Interviewer: How does a binder cover exposed hydrophobic side chains while accommodating the charged and polar groups among them? That is the problem posed by this largely helical site on a plasmid stabilization system protein from Pseudomonadota.

The target sequence is: MPQVVLTEKATGDLNRLYEFLADKNPTAAINAIRAIKAALNELAVFPAQGRYFDDVYREWPVPFGSRGYLVLYRFEHDMVVIVSVRHQLEERYS

The starting minibinder, 71 residues long, is: SEIVRRRTAEAKAVLVDLLNKFLLRKSTEEDEEKVKELVLKWSDFFHSKTDEDFNKFMDVAEKVKKIEEAN

Co-folded model of the target and the binder:
């Protein structure tokens, strides 16, 4: 299975997510962390199955609550590089 | 105050580092319970801003750090 790494931007995205959730609902924060971890484990098994975002990057959905998150990553040379984690927007915004 | 702001920034930096490492590694049920405790102590400190809650958070963070260092 490929190595999975986070960029500084992805780390910052996760930081903002943890702070936002922990302030209002630490149980939700714990569940979000579990959901993201499960999604990253699945992504590591099937890195080429993410929906193309552009020529380089792919998207991986993280189911959580009603909307969930999207993980933006690239997969090259047996390495998955997570570049962004953001709240999933409604389909019509894409 | 400046002291509270510095502690909040320090605790947040520790939290982010440990959670991101947890996301990327294999973990046991015991590891997950300790990370859950970490998040709960962070929430306690974030709301209270007291020295007591800061120290409780840092104590749990140290235990999580030792788990990371063992792997």
């Amino acid at each position: 299975m490929p190595q999975v790494v986070l960029t500084e931007k992805a780390t910052g995205d996760l930081n903002r997510l943890y702070e936002f959730l922990a302030d209002k609902n630490p149980t939700a924060a714990i569940n979000a962390i579990r959901a993201i971890k499960a999604a990253l484990n699945e992504l590591a098994v099937f890195p080429a199955q993410g929906r193309y975002f552009d020529d380089v990057y792919r998207e991986w959905p993280v189911p959580f609550g009603s909307r969930g998150y999207l993980v933006l990553y690239r997969f090259e040379h047996d390495m998955v590089v997570i570049v962004s984690v953001r709240h999933q927007l409604e389909e019509r915004y894409s | 105050s400046e002291i509270v702001r510095r502690r909040t920034a320090e605790a947040k930096a520790v939290l982010v580092d440990l959670l991101n490492k947890f996301l990327l590694r294999k973990s046991t049920e015991e590891d997950e319970e300790k990370v859950k405790e970490l998040v709960l102590k962070w929430s306690d400190f974030f709301h209270s801003k007291t020295d007591e809650d800061f120290n409780k958070f840092m104590d749990v963070a140290e235990k999580v750090k030792k788990i990371e260092e063992a792997n």

Designer: Every structure and outcome here comes from prediction, and none from measurement.

Interviewer: The first trial is V16G, in the binder's first helix, where valine rests against target Asn15 and Tyr18. What happens?

Designer: It ranks far better than the start and is carried forward. Glycine only grazes those residues, while binder Asn20 gains contact with target Leu14. Valine branches close to the backbone and may keep the helices from settling together.

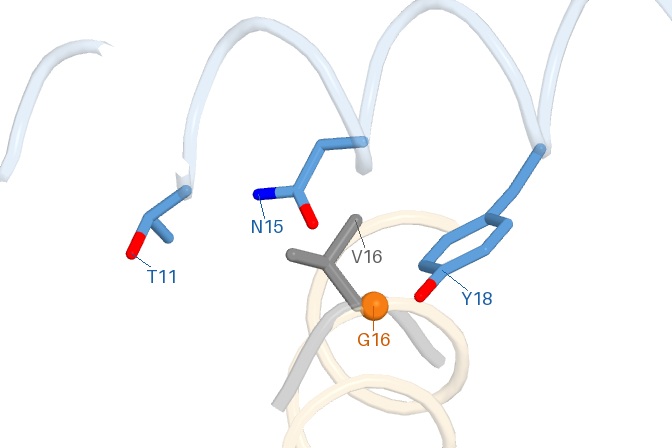
V16G beside target Thr11, Asn15 and Tyr18, with the old side chain gray, the new one orange and target residues blue. Dashes in these pictures mark polar contacts in a single prediction; the text goes by what most predictions agree on, which may be fewer bonds.

Interviewer: What about W42F, in the second helix? The tryptophan only brushes target Ala22.

Designer: This outperforms the Gly16 design in silico and is kept. Phenylalanine sits against Ala22, and binder His47 gains a hydrogen bond to target Asp23. The smaller ring probably allows a closer fit.

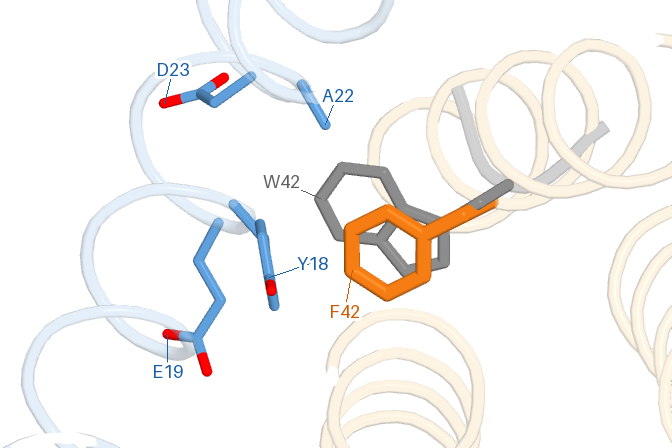
W42F with target Tyr18, Glu19, Ala22 and Asp23.

Interviewer: Take L19R, R25Y and K36L together. Binder Leu19 contacts target Tyr18 and Ile33, the loop's Arg25 makes a backbone hydrogen bond to target Lys37, and Lys36 touches target Ile30.

Designer: The variant ranks far worse than the best design so far. It has no reliable predicted placement, so its contacts cannot be read. Putting a charge into Leu19's hydrophobic setting is a plausible cause, but no substitution is isolated.

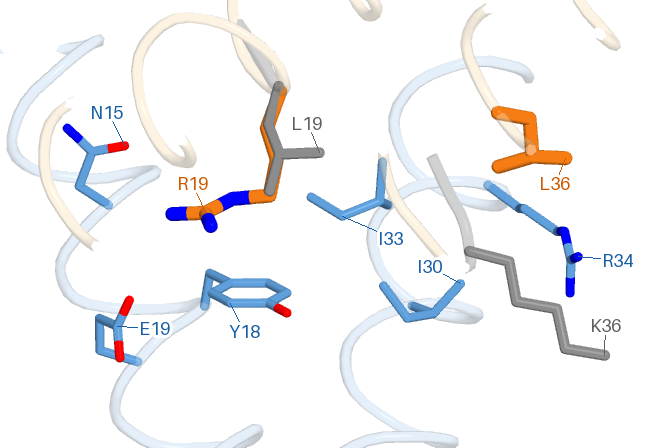
L19R and K36L with target Asn15, Tyr18, Glu19, Ile30, Ile33 and Arg34.

Interviewer: And K36L with S43K and H47K? Besides Lys36's contact with target Ile30, binder Ser43 touches target Pro26 and hydrogen-bonds to the backbone of target Ala22. His47 bonds to both backbone and side chain of target Asp23.

Designer: That is a far poorer predicted binder, and it is dropped. Leu36 and Lys43 still reach Ile30 and Pro26, but the Ala22 bond disappears and Lys47 finds no lasting partner. Binder Leu24 also loses target Val4. The missing hydrogen bonds probably matter, though the blame cannot be divided.

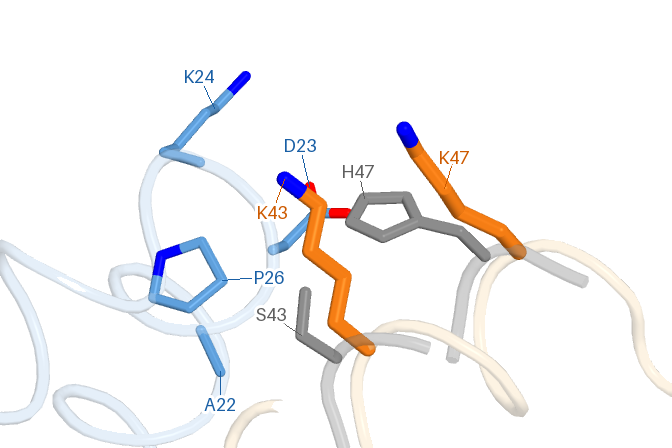
S43K and H47K with target Ala22, Asp23, Lys24 and Pro26.

Interviewer: Another trial combines R25I, K36D and K41R. Arg25 has its backbone bond to target Lys37, Lys36 lies against target Ile30, and Lys41 has no consistent target contact.

Designer: It ranks higher, so all three join Gly16 and Phe42 in the best design so far. Ile25 keeps the backbone bond, and Arg41 remains unengaged. Asp36 still touches Ile30 and forms a salt bridge with target Arg34, as does binder Glu29. Binder Lys12 loses its bridge to target Glu19, and Phe22 its contact with target Ile33. Reversing the charge beside Arg34 may outweigh those losses, although this trial cannot assign the credit.

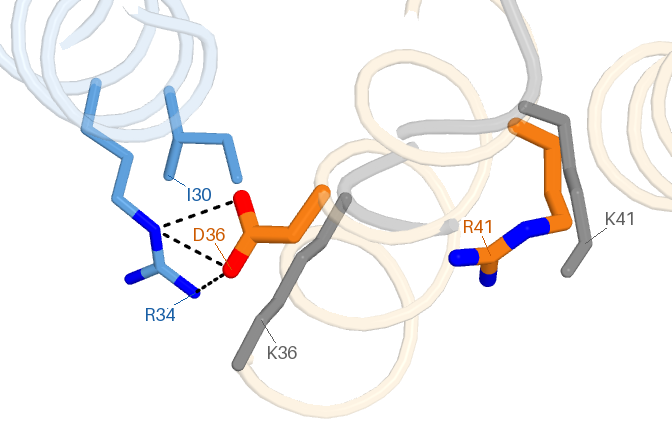
K36D and K41R with target Ile30 and Arg34.

Interviewer: E29R replaces the binder glutamate now paired with target Arg34. How does it fare?

Designer: It ranks about the same, and Glu29 stays. Arginine makes no stable target contact, and binder Glu32 also loses its bridge to Arg34, while Phe22 regains target Ile33. Those glutamate bridges appear dispensable, perhaps because Asp36 still pairs with Arg34.

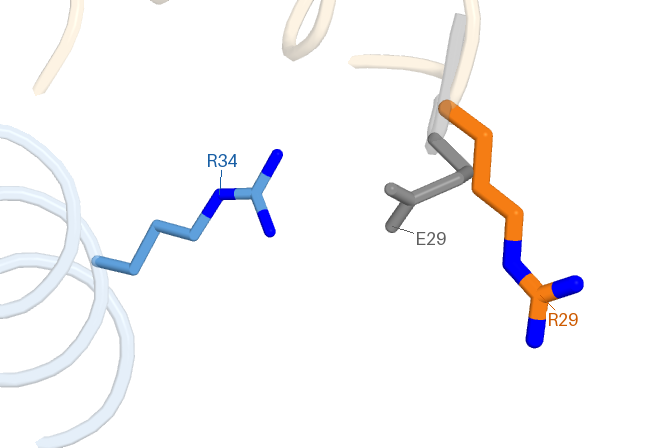
E29R with target Arg34.

Interviewer: What about L19P, L23S and L24I? Binder Leu19 meets target Tyr18 and Ile33; Leu23 meets target Leu14, Ile36, Lys37 and Leu40; and Leu24 meets target Val4 and Leu6.

Designer: This ranks far lower and is set aside, with no dependable model of the complex. Proline can disrupt a helix and serine removes hydrophobic surface, so either could contribute, but their effects cannot be separated from each other or from L24I.

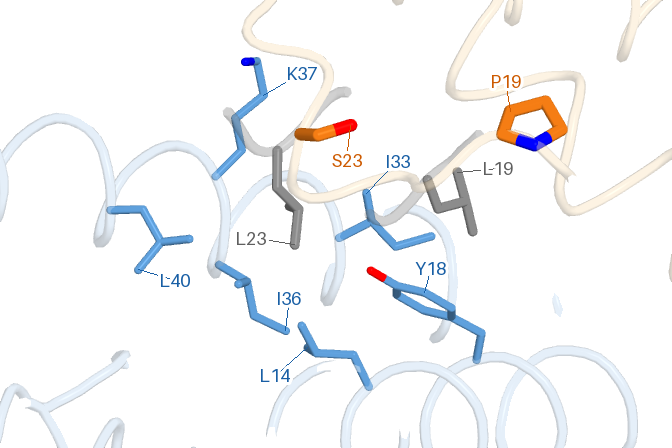
L23S and L19P, with the variant laid onto the earlier design's pose, beside target Leu14, Tyr18, Ile33, Ile36, Lys37 and Leu40.

Interviewer: Consider L15M, D36L and L40V. Binder Leu15 grazes target Tyr18, Asp36 engages target Ile30 and Arg34, and binder Leu40 also rests on Ile30.

Designer: The combination underperforms in silico and is not kept. Met15 gains packing against target Tyr18 and Glu19, but Val40 leaves Ile30 and only skims target Pro26. Leu36 retains Ile30, while the bridges from binder positions 29 and 36 vanish. The added packing apparently fails to offset these losses.

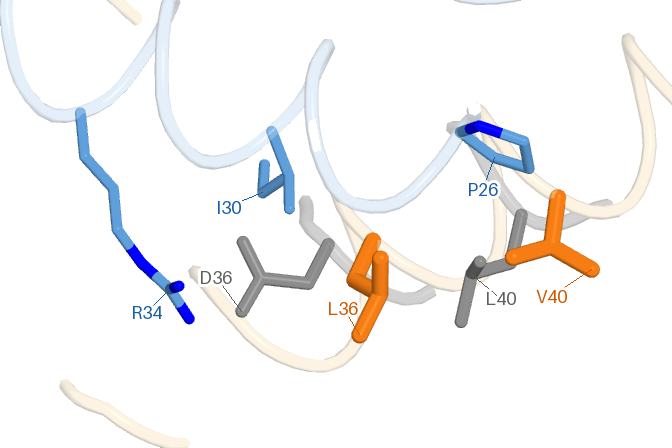
D36L and L40V with target Pro26, Ile30 and Arg34.

Interviewer: Suppose D36L comes with A13E and S43H. Binder Ala13 has no regular partner, Asp36 meets target Ile30 and Arg34, and Ser43 meets target Ala22 and Pro26.

Designer: It ranks worse than the best design so far. His43 keeps Pro26 and hydrogen-bonds to the backbone of target Ala22 and Asp23. However, the same Arg34 bridges go, along with binder Leu40's packing on Ile30 and His47's on Asp23. The shared D36L is a suspect, though still not isolated.

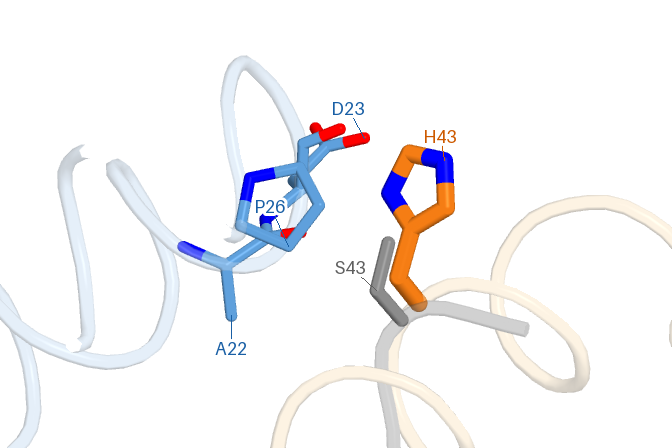
S43H with target Ala22, Asp23 and Pro26.

Interviewer: How does L24Y do? That leucine lies against the target's strand residues Val4 and Leu6.

Designer: It is a poorer predicted binder, so leucine remains. Tyrosine keeps both contacts, adds target Val5 and hydrogen-bonds to Leu6's backbone, yet binder Leu23 loses target Leu14. The larger ring may make its contacts at the expense of its neighbor's fit.

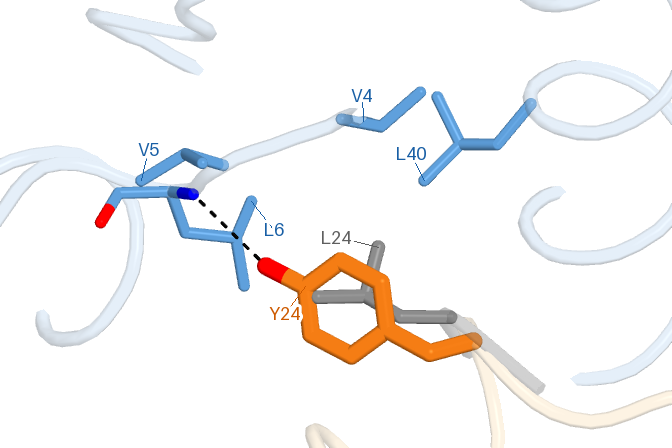
L24Y with target Val4, Val5, Leu6 and Leu40.

Interviewer: And N20E? Binder Asn20 nestles against target Leu6, Leu14 and Tyr18, with hydrogen bonds to target Asn15 and Tyr18.

Designer: The substitution ranks lower and is dropped. Glutamate trades all of that for a hydrogen bond to target Thr11, and binder Leu23 loses Leu14. Gains elsewhere, including binder Lys12's bridge to target Glu19, do not compensate. A short, neutral amide probably suits this partly hydrophobic spot better than a longer, charged group.

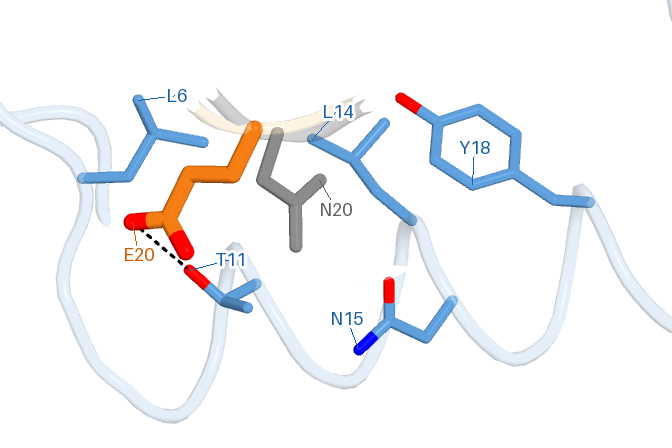
N20E with target Leu6, Thr11, Leu14, Asn15 and Tyr18.

Interviewer: G16H changes the binder glycine that lightly touches target Asn15 and Tyr18. What follows?

Designer: The ranking is essentially unchanged, and glycine stays. Histidine packs against and hydrogen-bonds to target Asn15 and Glu19. Binder Lys12 regains its bridge, while Asn20 loses target Leu14. Since a large residue is tolerated here, valine's drawback seems to be its branched shape more than its size.

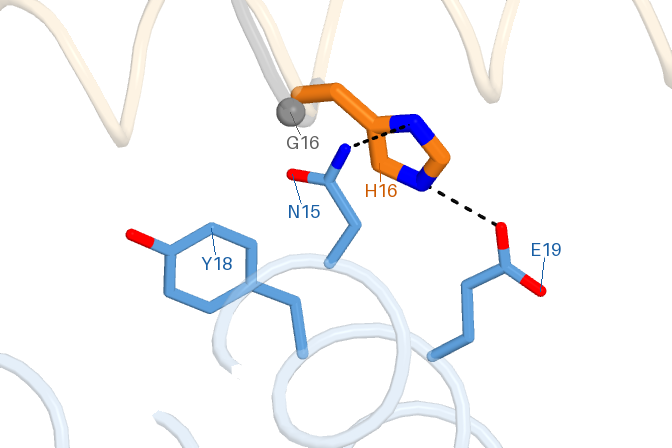
G16H with target Asn15, Tyr18 and Glu19.

Interviewer: What does F42M do, where the binder's ring rests on target Ala22?

Designer: It ranks about level, leaving Phe42 in place. Methionine scarcely reaches Ala22, and binder His47 loses a hydrogen bond to target Asp23, but binder Phe46 picks up target Glu19 and Ala22. That neighboring ring may make up the difference.

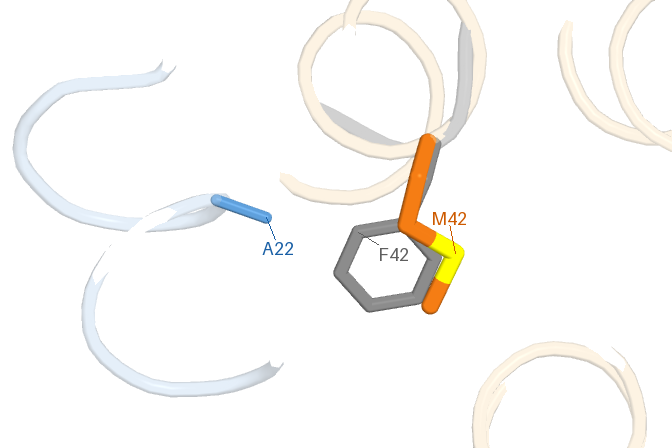
F42M with target Ala22.

Interviewer: What about D36L alone, replacing the aspartate that touches target Ile30 and pairs with Arg34?

Designer: It underperforms the best design so far in silico. Leucine keeps Ile30 but cannot form the salt bridge. Binder Glu29 also loses Arg34, and binder Leu40 loses Ile30. This isolates position 36 and suggests that its negative charge supplies something packing alone cannot.

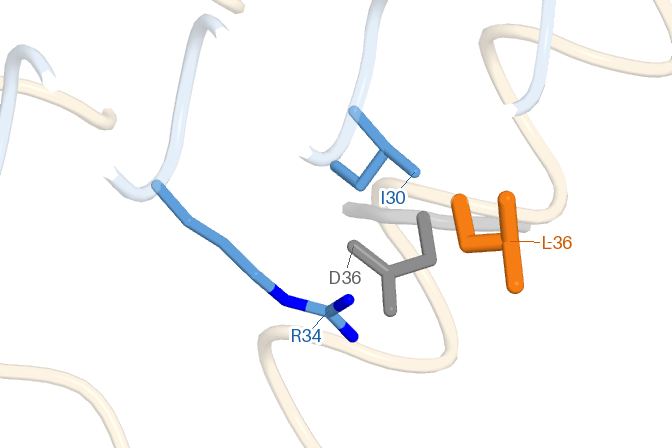
D36L with target Ile30 and Arg34.

Interviewer: In the binder's loop, I25M changes the residue with the backbone hydrogen bond to target Lys37. How does it compare?

Designer: The two rank much alike, and Ile25 is retained. Methionine preserves the bond, and binder Phe22 regains target Ile33. Arginine made that bond too, so it probably depends little on the side chain.

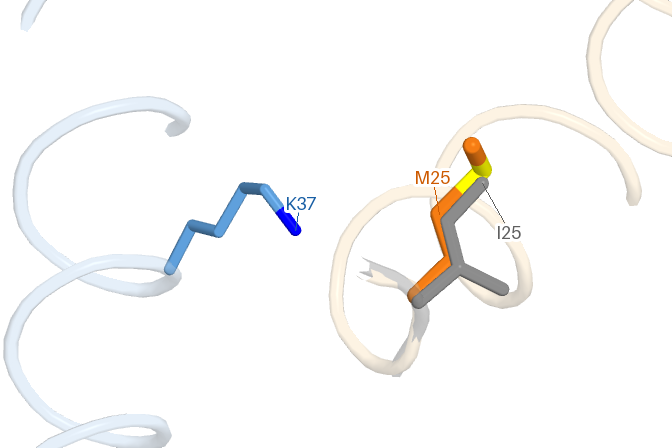
I25M with target Lys37.

Interviewer: Take D31E, D36K and D51S. Binder Asp31 and Asp51 have no persistent target contacts, while Asp36 meets target Ile30 and Arg34.

Designer: This variant ranks worse and is not kept. Glu31 and Ser51 remain unengaged. Lys36 touches Ile30 but brings positive charge close to Arg34, and binder Glu29 loses its bridge. Repulsion is a likely contributor, though the other substitutions cannot be excluded.

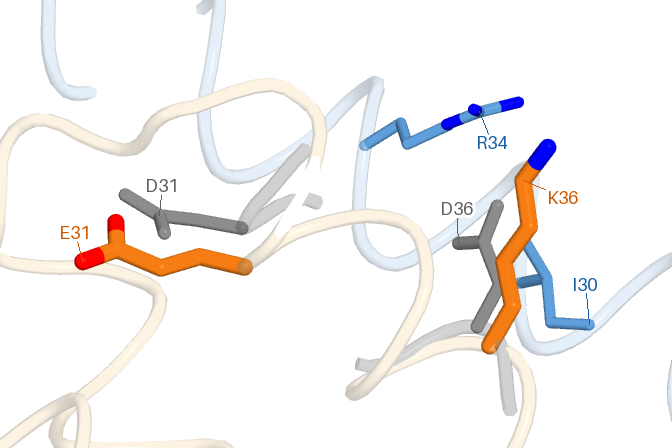
D36K and D31E with target Ile30 and Arg34.

Interviewer: Which design is best overall?

Designer: The one carrying V16G, R25I, K36D, K41R and W42F. It ranks far better than the start, and its interface is predicted with confidence.

Its sequence is: SEIVRRRTAEAKAVLGDLLNKFLLIKSTEEDEEKVDELVLRFSDFFHSKTDEDFNKFMDVAEKVKKIEEAN

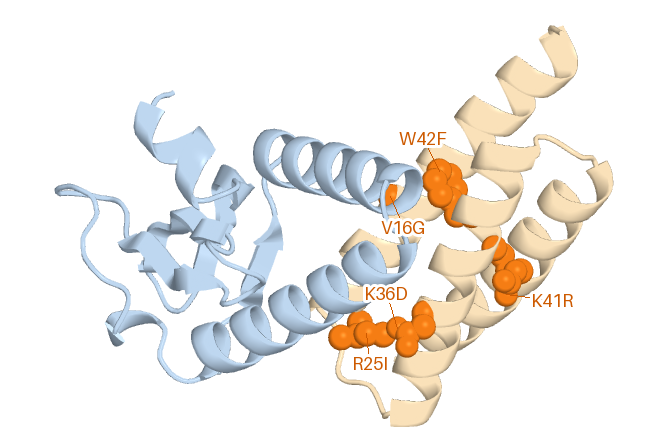
The whole final complex, with the target pale blue, the binder pale orange and side chains that differ from the start as orange spheres.

Interviewer: So what does this target want from a binder?

Designer: On the binder's first helix, the predictions favor leucines at 19, 23 and 24 against the target's hydrophobic surface, with neutral Asn20 bonding to target Asn15 and Tyr18. Position 16 accepts glycine or histidine, and loop position 25 accepts isoleucine or methionine.

On the second helix, they favor Asp36 beside target Arg34, hydrophobic residues at 39 and 40 over target Ile30, and phenylalanine or methionine at 42. Ser43 and His47 supply hydrogen bonds to target Ala22 and Asp23. The case for positions 19, 23, 40, 43 and 47 rests on contacts and combined substitutions, and that for 39 on contacts alone.

The predictions disfavor valine at 16, glutamate at 20, tyrosine at 24, tryptophan at 42, and leucine or probably lysine at 36. They also caution against putting charge, proline or serine into the leucine patch, or lysines at 43 and 47 together.